Designing a nanobody against the nucleosidase MtnN

How can a protein grip a surface where flexible, charged lysines lie beside aromatic rings and oily side chains? Burying the oily groups is favorable, but a charged or polar group that loses its water needs a new partner. This is the problem posed by a site on 5'-methylthioadenosine/S-adenosylhomocysteine nucleosidase (MtnN) from Buchnera aphidicola subsp. Baizongia pistaciae.

The target sequence is: MKKEIKKNYRIGIIAALQQEVQILFNKLKNYKINKISNITFYIGNIHNIHVVLAKSGVGKVFSGITCALLLQKYKVKFIINIGSAGSLNKNLKPGSIIIPTNVCYHDVNLTAFGYSIGQIKNCPKTFLSNTLMLKLTEKYLFENKIKYQKKLMISGDIFIDTCEKKSLLKKRFPKAIAVDMEAAAIAHVCYQFNIPILIIKSISDSSDINAADNFKYFINLASKNSSLVTINVLQTLFKNTKNILFDNNNRC

The starting binder is a nanobody of 122 residues: EVQLLESGGGEVQPGGSLRLSCAASGFTFSSYWISWYRQAPGKQREWVSTITSGGSTNYAESVKGRFTISRDNAKNTLYLQMSSLRAEDTAVYYCATHYDLYSGSYEEFDYWGQGTLVTVKP

Computed backbone of the complex, before any changes:
């Protein structure tokens, strides 16, 4: 019975770049490849869990379109966003693990209309990650003595590569520990469709003058780390899944 | 219990050379990617060089061709051979580890050593 329920659920996994999806793709069994426009979908199984893996491309629009297709065309019931992020916190080095509790945009400003910085009209201040999946992920990380942080992450269509940009973001979002270009858009789509999301990122750079060089050198390390955590979360989910995990309405 | 101890800093003339060491203890050194970073007075800490668990090396453009990173896994020690030193290389130099979960580095630590000062006289 639990095995049949797990068999009927699909998990969508999104990352922007090939390096960020490659390790999970190598783990897919009995897979098919489907392309829609410039977006590639890999449909198969990891640890007997039905998975649709998507390489979205960089930024809010690409990741938003990819997420909507996962939800509507492939009928996935849970989204995992993986990949790399820039650090906003000196305690986070390349390779560090982040499982954000919540995300928001850093390039949205509707404060002239009474909203908080980063808040979209008719949306919560931040989009929440699924609480039960966060706890399962934390259990795995704790049992394996893997250090991680869980705080706010922010997203926007800007690669943060100067001290000025970094300082401005830290002033506007003092709770944010990391920045990427996809997570808030994906979480936003999940919010609109009442679909739970988990975000697993690894640091590739420090969002400073050296960010582009660090990204080039550390993207493979960040991709390996985020992928390994994701593979083990899927395995933990398979062992410990209860029906309520996929029906959780943990909206912000 | 986990320790990273930098040494080998000092004063040098422009064009001179120094060899920095980072002694590691309390973890399986050979399983980690390890980097050198530096911080000049009044500036942000910046990445200098990385050596992977497999021995592959990468360098910041500002030091490429002048600095050589290496490791001795038998001695649990990371090295930075610096040559053709310039005034802009003046900084406190730190070693730091990176998670590599595929290499079994489950005891990842967010450690910075206390650093070793390199001063290139003007």

Every structure and binding effect described here is computed, and none is measured. Residues are numbered sequentially along each chain, not by an antibody scheme, and CDR1, CDR2 and CDR3 are the nanobody's variable loops. Each round makes replacements in the baseline, the best design so far. At first this is the starting binder, which has no reliably predicted position on the target.

Q: Would His98Tyr+Glu107Thr+Glu108Asp, all in CDR3, be preferred over the baseline for engaging the target?

A: No, the baseline is predicted to bind better. The replacements enlarge a ring, remove one negative charge and shorten another acidic side chain. Neither design docks convincingly, so contacts cannot explain the difference.

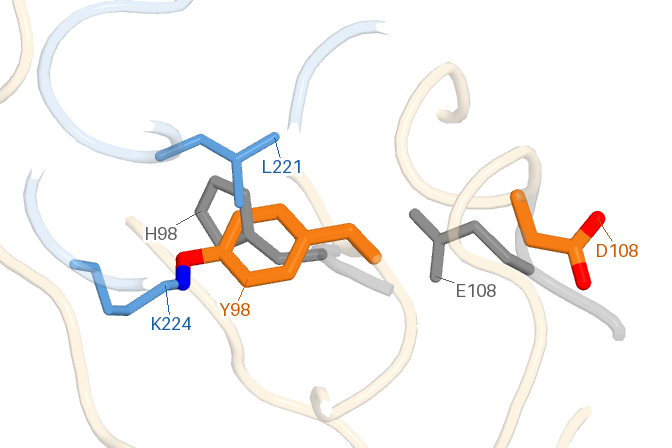
His98Tyr and Glu108Asp appear with target Leu221 and Lys224, the old binder laid onto the new pose, with old side chains gray, new ones orange and target residues blue. Dashes in these pictures mark polar contacts in a single prediction; the text follows the consensus of the predictions, so the two can differ.

Q: How does Thr52Tyr+Asp100Thr+Glu107Asp look for binding?

A: Poor; predicted binding deteriorates. CDR2 gains a bulky ring and CDR3 loses a charge, but there is still no dependable interface to interpret. The starting binder remains the baseline.

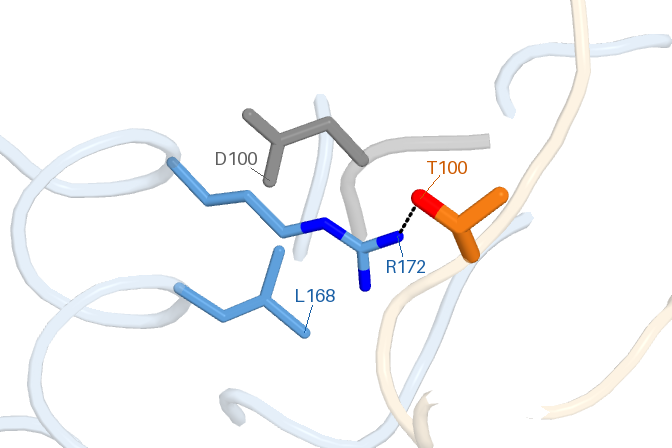
Asp100Thr is shown with target Leu168 and Arg172, the old binder laid onto the new pose.

Q: Will Trp33Tyr+Tyr102Ser+Ser105Glu+Glu107Thr+Glu108Tyr let the binder engage the target more strongly?

A: Yes, far more strongly in the prediction, and a definite pose emerges. In CDR1, Tyr33 rests against target Phe218 and Leu221, a hydrophobic patch suited to an aromatic ring. In CDR3, Ser102 hydrogen-bonds to target Lys224, Tyr108 grazes target Lys145 and Lys147, and Glu105 and Thr107 make no lasting contact. No single replacement can take the credit, and all five enter the baseline.

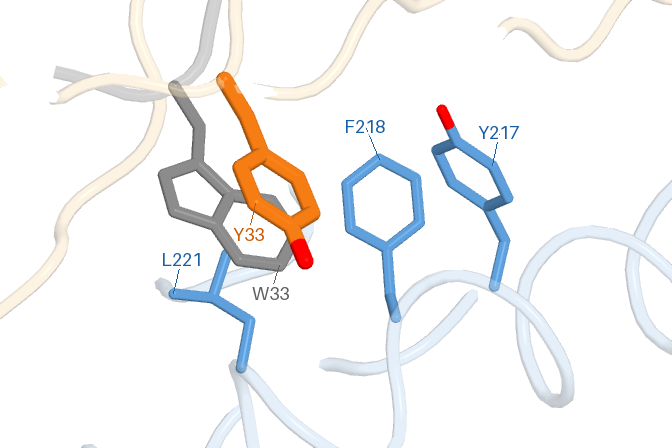
Trp33Tyr is shown with target Tyr217, Phe218 and Leu221.

Q: Would the Ser35Glu variant, altered in CDR1, be preferred over this baseline?

A: No, the baseline is predicted to bind far better. Ser35 only brushes target Phe218, and with glutamate the binder loses its defined pose. A longer, charged side chain probably fits badly so near the hydrophobic patch.

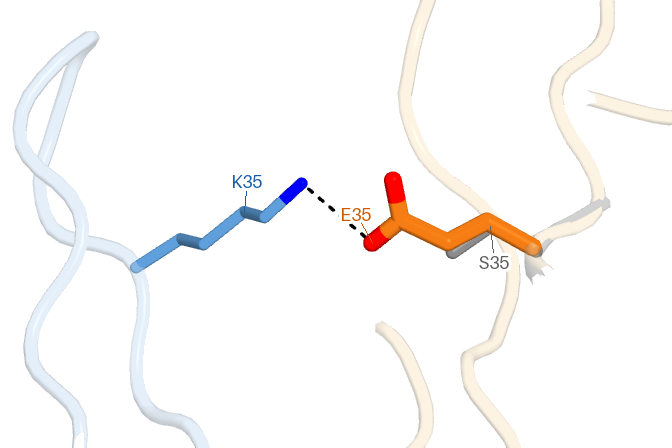
Ser35Glu is shown with target Lys35, the old binder laid onto the new pose.

Q: How does Tyr108Asp, in CDR3, look for binding?

A: Promising: modelled binding improves. Where tyrosine skims target Lys145 and Lys147, aspartate forms a salt bridge with Lys147. Pairing opposite charges is the likely benefit, and Asp108 is carried forward.

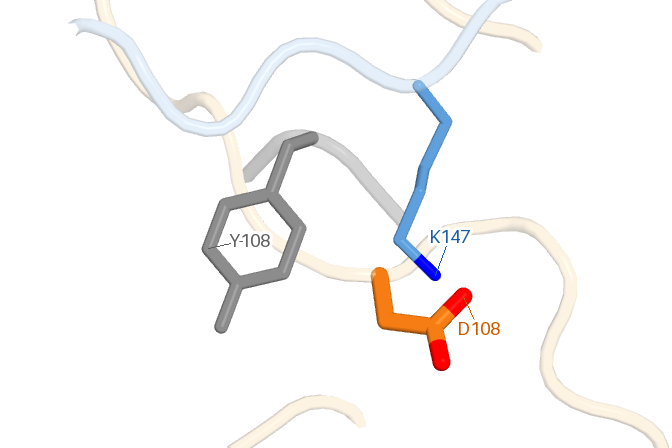
Tyr108Asp is shown with target Lys147, the old binder laid onto the new pose.

Q: Will Ile34Met+Ser102Asp+Thr107Tyr strengthen the binder's hold?

A: No, the computed hold is slightly weaker, and the baseline stays. Positions 34 in CDR1 and 107 in CDR3 make no stable contact before or after. Asp102 lies against target Lys224 and Leu228, but loses serine's hydrogen bond to Lys224 and forms no salt bridge. That may be the cost, although hydrogen bonds also shift around CDR2. An acid placed near a lysine does not necessarily pair with it.

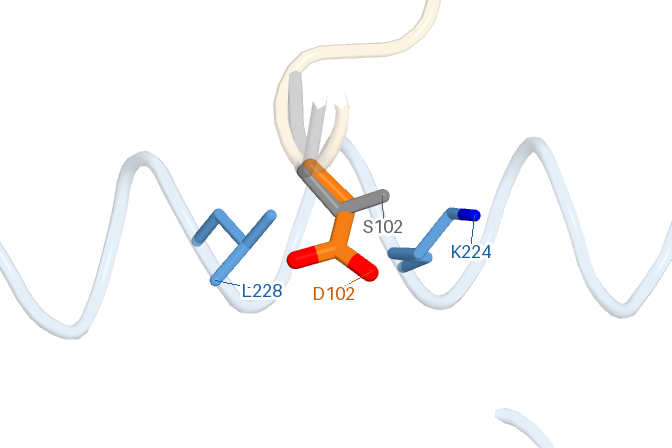
Ser102Asp is shown with target Lys224 and Leu228.

Q: Would Ser103Pro+Thr107Tyr be preferred over the baseline?

A: Yes, it is predicted to bind better, and both replacements are kept. The contacts do not explain why: neither CDR3 position steadily touches the target in either design, and binder Asn58 loses a hydrogen bond to the backbone of target Asp213. Proline restricts backbone motion and might steady the loop, but this round cannot separate its effect from tyrosine's.

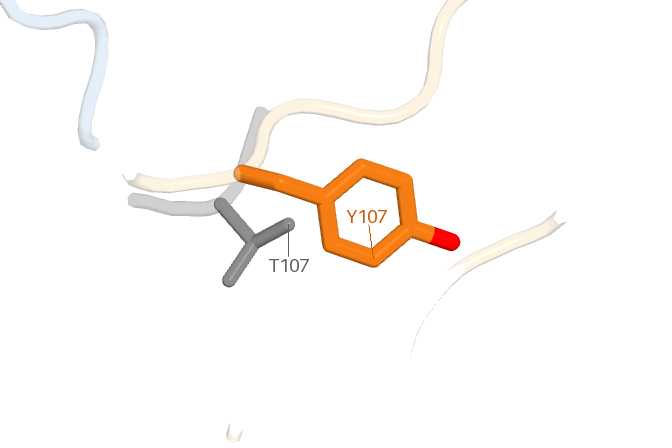
Thr107Tyr is shown, with no target residue close enough to be drawn.

Q: How does Ile34Met+Thr97Ala+Pro103Ser look for binding?

A: A little poorer; predicted binding slips slightly. In CDR3, Thr97 makes a backbone hydrogen bond to target Lys93, whereas Ala97 hardly reaches that residue. Positions 34 and 103 stay out of steady contact. The lost bond, the lost proline or the new methionine could each contribute, and the baseline holds.

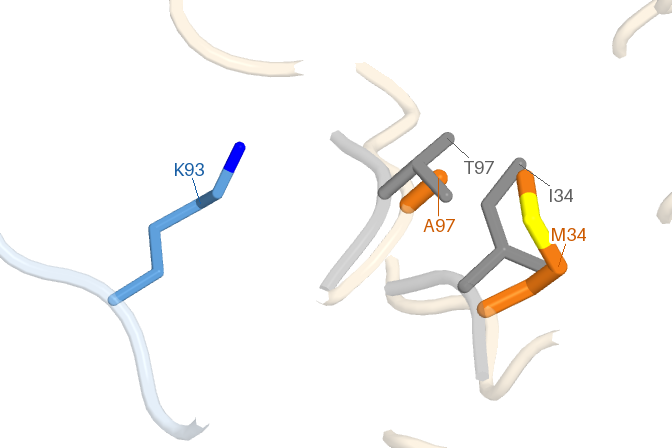
Thr97Ala and Ile34Met are shown with target Lys93.

Q: Will Ile34Met+Pro103Ser+Asp108Leu let the binder engage more strongly?

A: No, it is expected to engage far less strongly. Leucine cannot keep Asp108's salt bridge with target Lys147 and finds no other steady contact. At target Lys93, binder Phe109 loses a backbone hydrogen bond while binder Asp110 gains a salt bridge. The other two replacements accompany only a slight loss in the previous round, which points to Asp108Leu as the main cause.

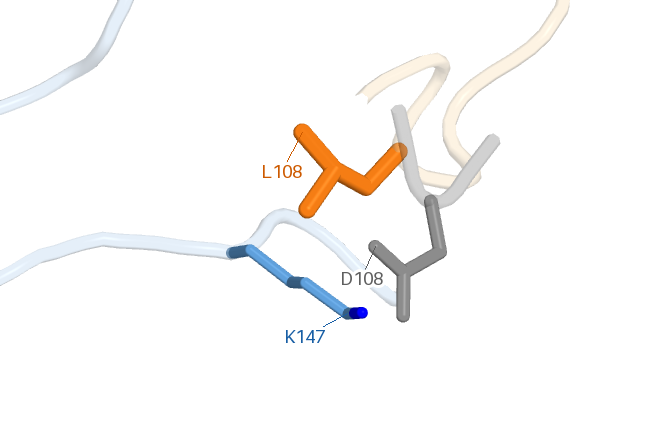
Asp108Leu is shown with target Lys147.

Q: Would Ile34Met+Leu101Phe+Pro103Ser be favored over the baseline?

A: No, the baseline has a slight edge in predicted binding. Leu101 in CDR3 nestles against target Ile146, Asn225 and Leu228. Phenylalanine keeps these contacts and the backbone hydrogen bond to Asn225, and also reaches target Ile97 and Val229, but binder Ser102 loses its hydrogen bond to target Lys224. Because Ile34Met and Pro103Ser come along again, the ring's own effect is uncertain.

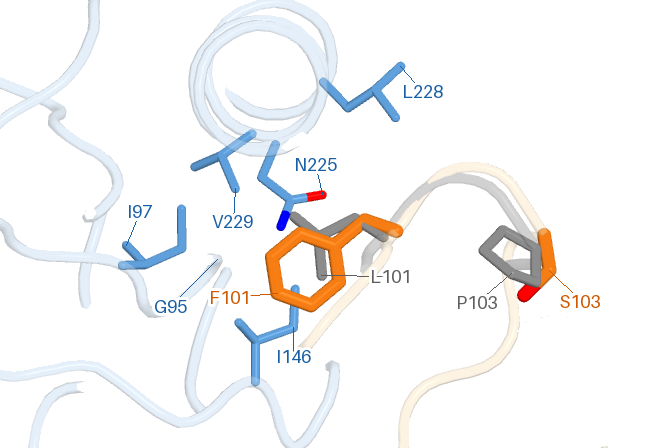
Leu101Phe and Pro103Ser are shown with target Ile97, Ile146, Asn225, Leu228 and Val229.

Q: How does Asp108Tyr+Phe109Gln, in CDR3, look for binding?

A: Very poor; computed binding falls sharply. In the baseline, Asp108 pairs with target Lys147 and the Phe109 backbone bonds to target Lys93, while the variant cannot be placed reliably. An earlier baseline docks with Tyr108, so losing the Phe109 ring may add to the harm of losing the salt bridge.

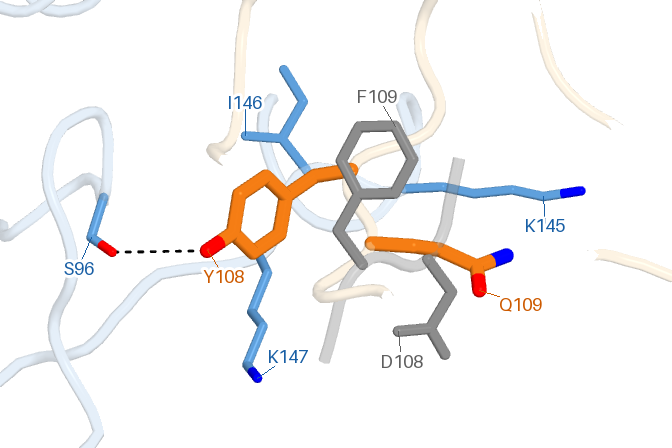
Asp108Tyr and Phe109Gln are shown with target Ser96, Lys145, Ile146 and Lys147, the old binder laid onto the new pose.

Q: Will Thr97Ser+Phe109Tyr give stronger engagement?

A: No, modelled engagement is far weaker. Ser97 keeps the backbone hydrogen bond to target Lys93, but Tyr109 gives up its own and leans on target Lys145. Binder Tyr106 loses its packing against target Asn144 and Ile146, as does Asp108 against target Lys147. Despite new contacts elsewhere, two chemically modest replacements seem to unseat this stretch of CDR3, and neither is kept.

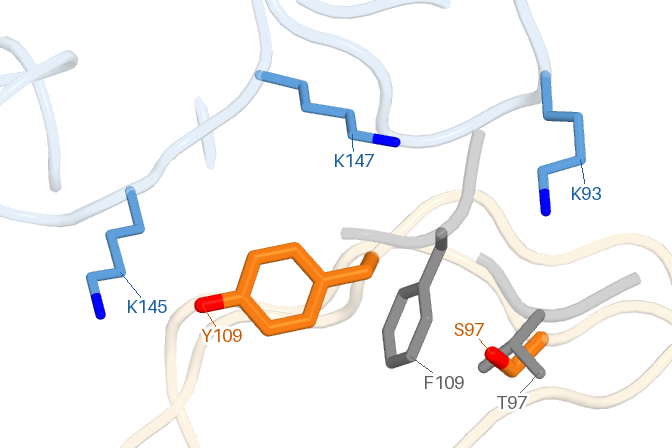
Phe109Tyr and Thr97Ser are shown with target Lys93, Lys145 and Lys147.

Q: Would Thr50Val+Thr52Ser, in CDR2, be preferred over the baseline?

A: Yes, it is predicted to bind better and becomes the baseline. Val50 meets target Tyr217 and Phe218 as threonine does, but has a methyl in place of the hydroxyl, which plausibly suits those rings. The smaller Ser52 keeps a backbone hydrogen bond to Tyr217 and stops pressing against it, while binder Tyr33 gains that contact. Target Asp213 also gains a hydrogen bond from binder Asn58 and is relieved of the nearby like charge of binder Glu61. Either replacement, or both, may be responsible.

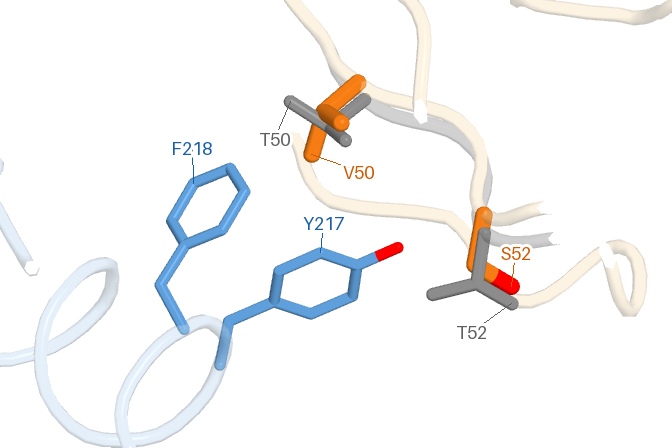
Thr50Val and Thr52Ser are shown with target Tyr217 and Phe218.

Q: How does Thr57Val, also in CDR2, look for binding?

A: Unremarkable, with predicted binding about the same. Both side chains only graze target Tyr217, so removing the hydroxyl probably matters little here. Some contacts come and go elsewhere, and the baseline keeps Thr57.

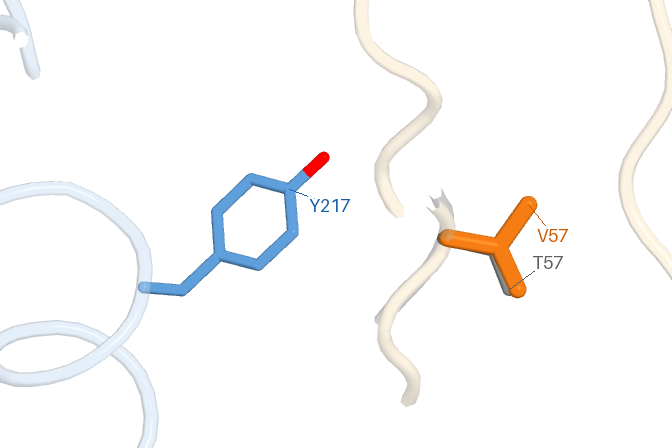
Thr57Val is shown with target Tyr217.

Q: Will Ile34Met+Ser52Tyr+Pro103Ser let the binder engage more strongly?

A: No, far less strongly by prediction. The baseline's Ser52 makes a backbone hydrogen bond to target Tyr217, whereas the variant has no trustworthy pose. Since the other two replacements also occur in mild losses, crowding by the large Tyr52 is a reasonable suspicion.

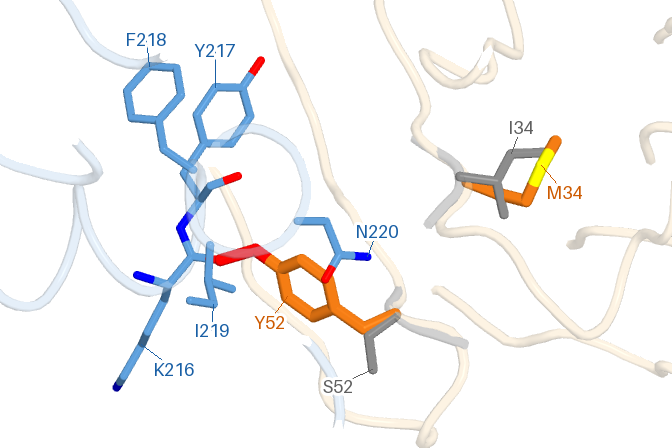
Ser52Tyr and Ile34Met are shown with target Lys216 through Asn220, the old binder laid onto the new pose.

Q: Would His98Ile, in CDR3, be preferred over the baseline?

A: No, the baseline is predicted to bind far better. His98 sits against target Pro94 and Phe218 and hydrogen-bonds to the Pro94 backbone. Isoleucine keeps the packing and adds target Leu221, but its side chain cannot make that bond, and other contacts rearrange. Extra oily contact apparently fails to replace a well-placed polar ring.

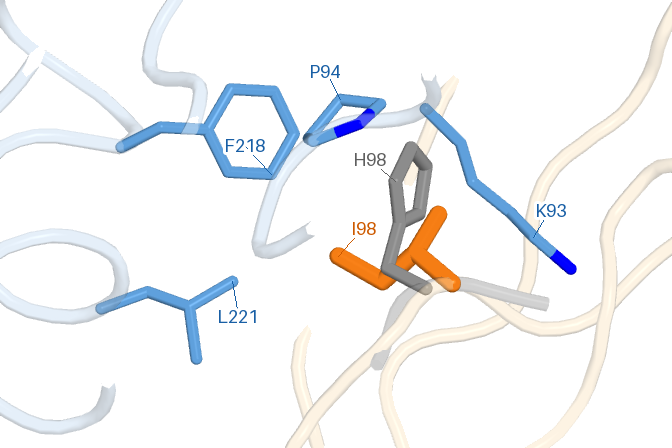
His98Ile is shown with target Lys93, Pro94, Phe218 and Leu221.

The best design overall carries Trp33Tyr+Thr50Val+Thr52Ser+Tyr102Ser+Ser103Pro+Ser105Glu+Glu107Tyr+Glu108Asp. It is predicted to bind far better than the start, with a confidently modelled interface.

Its sequence is: EVQLLESGGGEVQPGGSLRLSCAASGFTFSSYYISWYRQAPGKQREWVSVISSGGSTNYAESVKGRFTISRDNAKNTLYLQMSSLRAEDTAVYYCATHYDLSPGEYYDFDYWGQGTLVTVKP

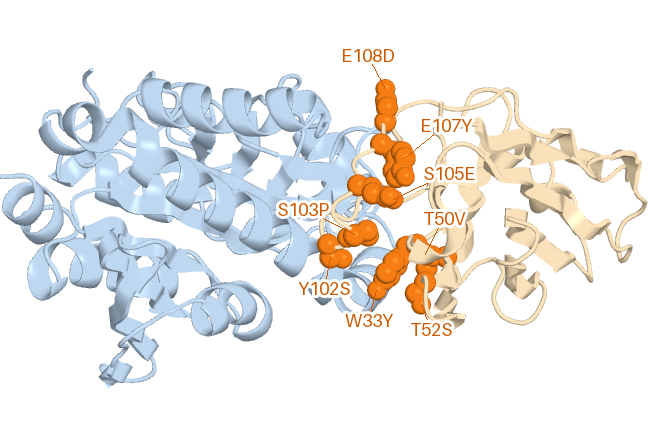
The whole final complex shows the target in pale blue and the binder in pale orange, with side chains that differ from the start as orange spheres.

What, then, does this target want? Around its Tyr217, Phe218 and Leu221, the predictions favor a binder with aromatic Tyr33, compact nonpolar Val50 and small residues at 35 and 52. They also favor His98, which both packs and hydrogen-bonds, and a hydrophobic residue such as Leu101 against target Ile146 and Leu228.

For the target's lysines, the favored design supplies polar partners: acidic Asp108 for Lys147, Asp100 and Ser102 for Lys224, and the backbones of Thr97 and Phe109 for Lys93. Pro103 and Tyr107 are favored as a pair despite making no steady contact. Single replacements give the clearest support to Ser35, His98 and Asp108. The predictions argue against glutamate at 35, isoleucine at 98 and losing the acid at 108 and, less directly, against bulk at 52 or replacing Phe109.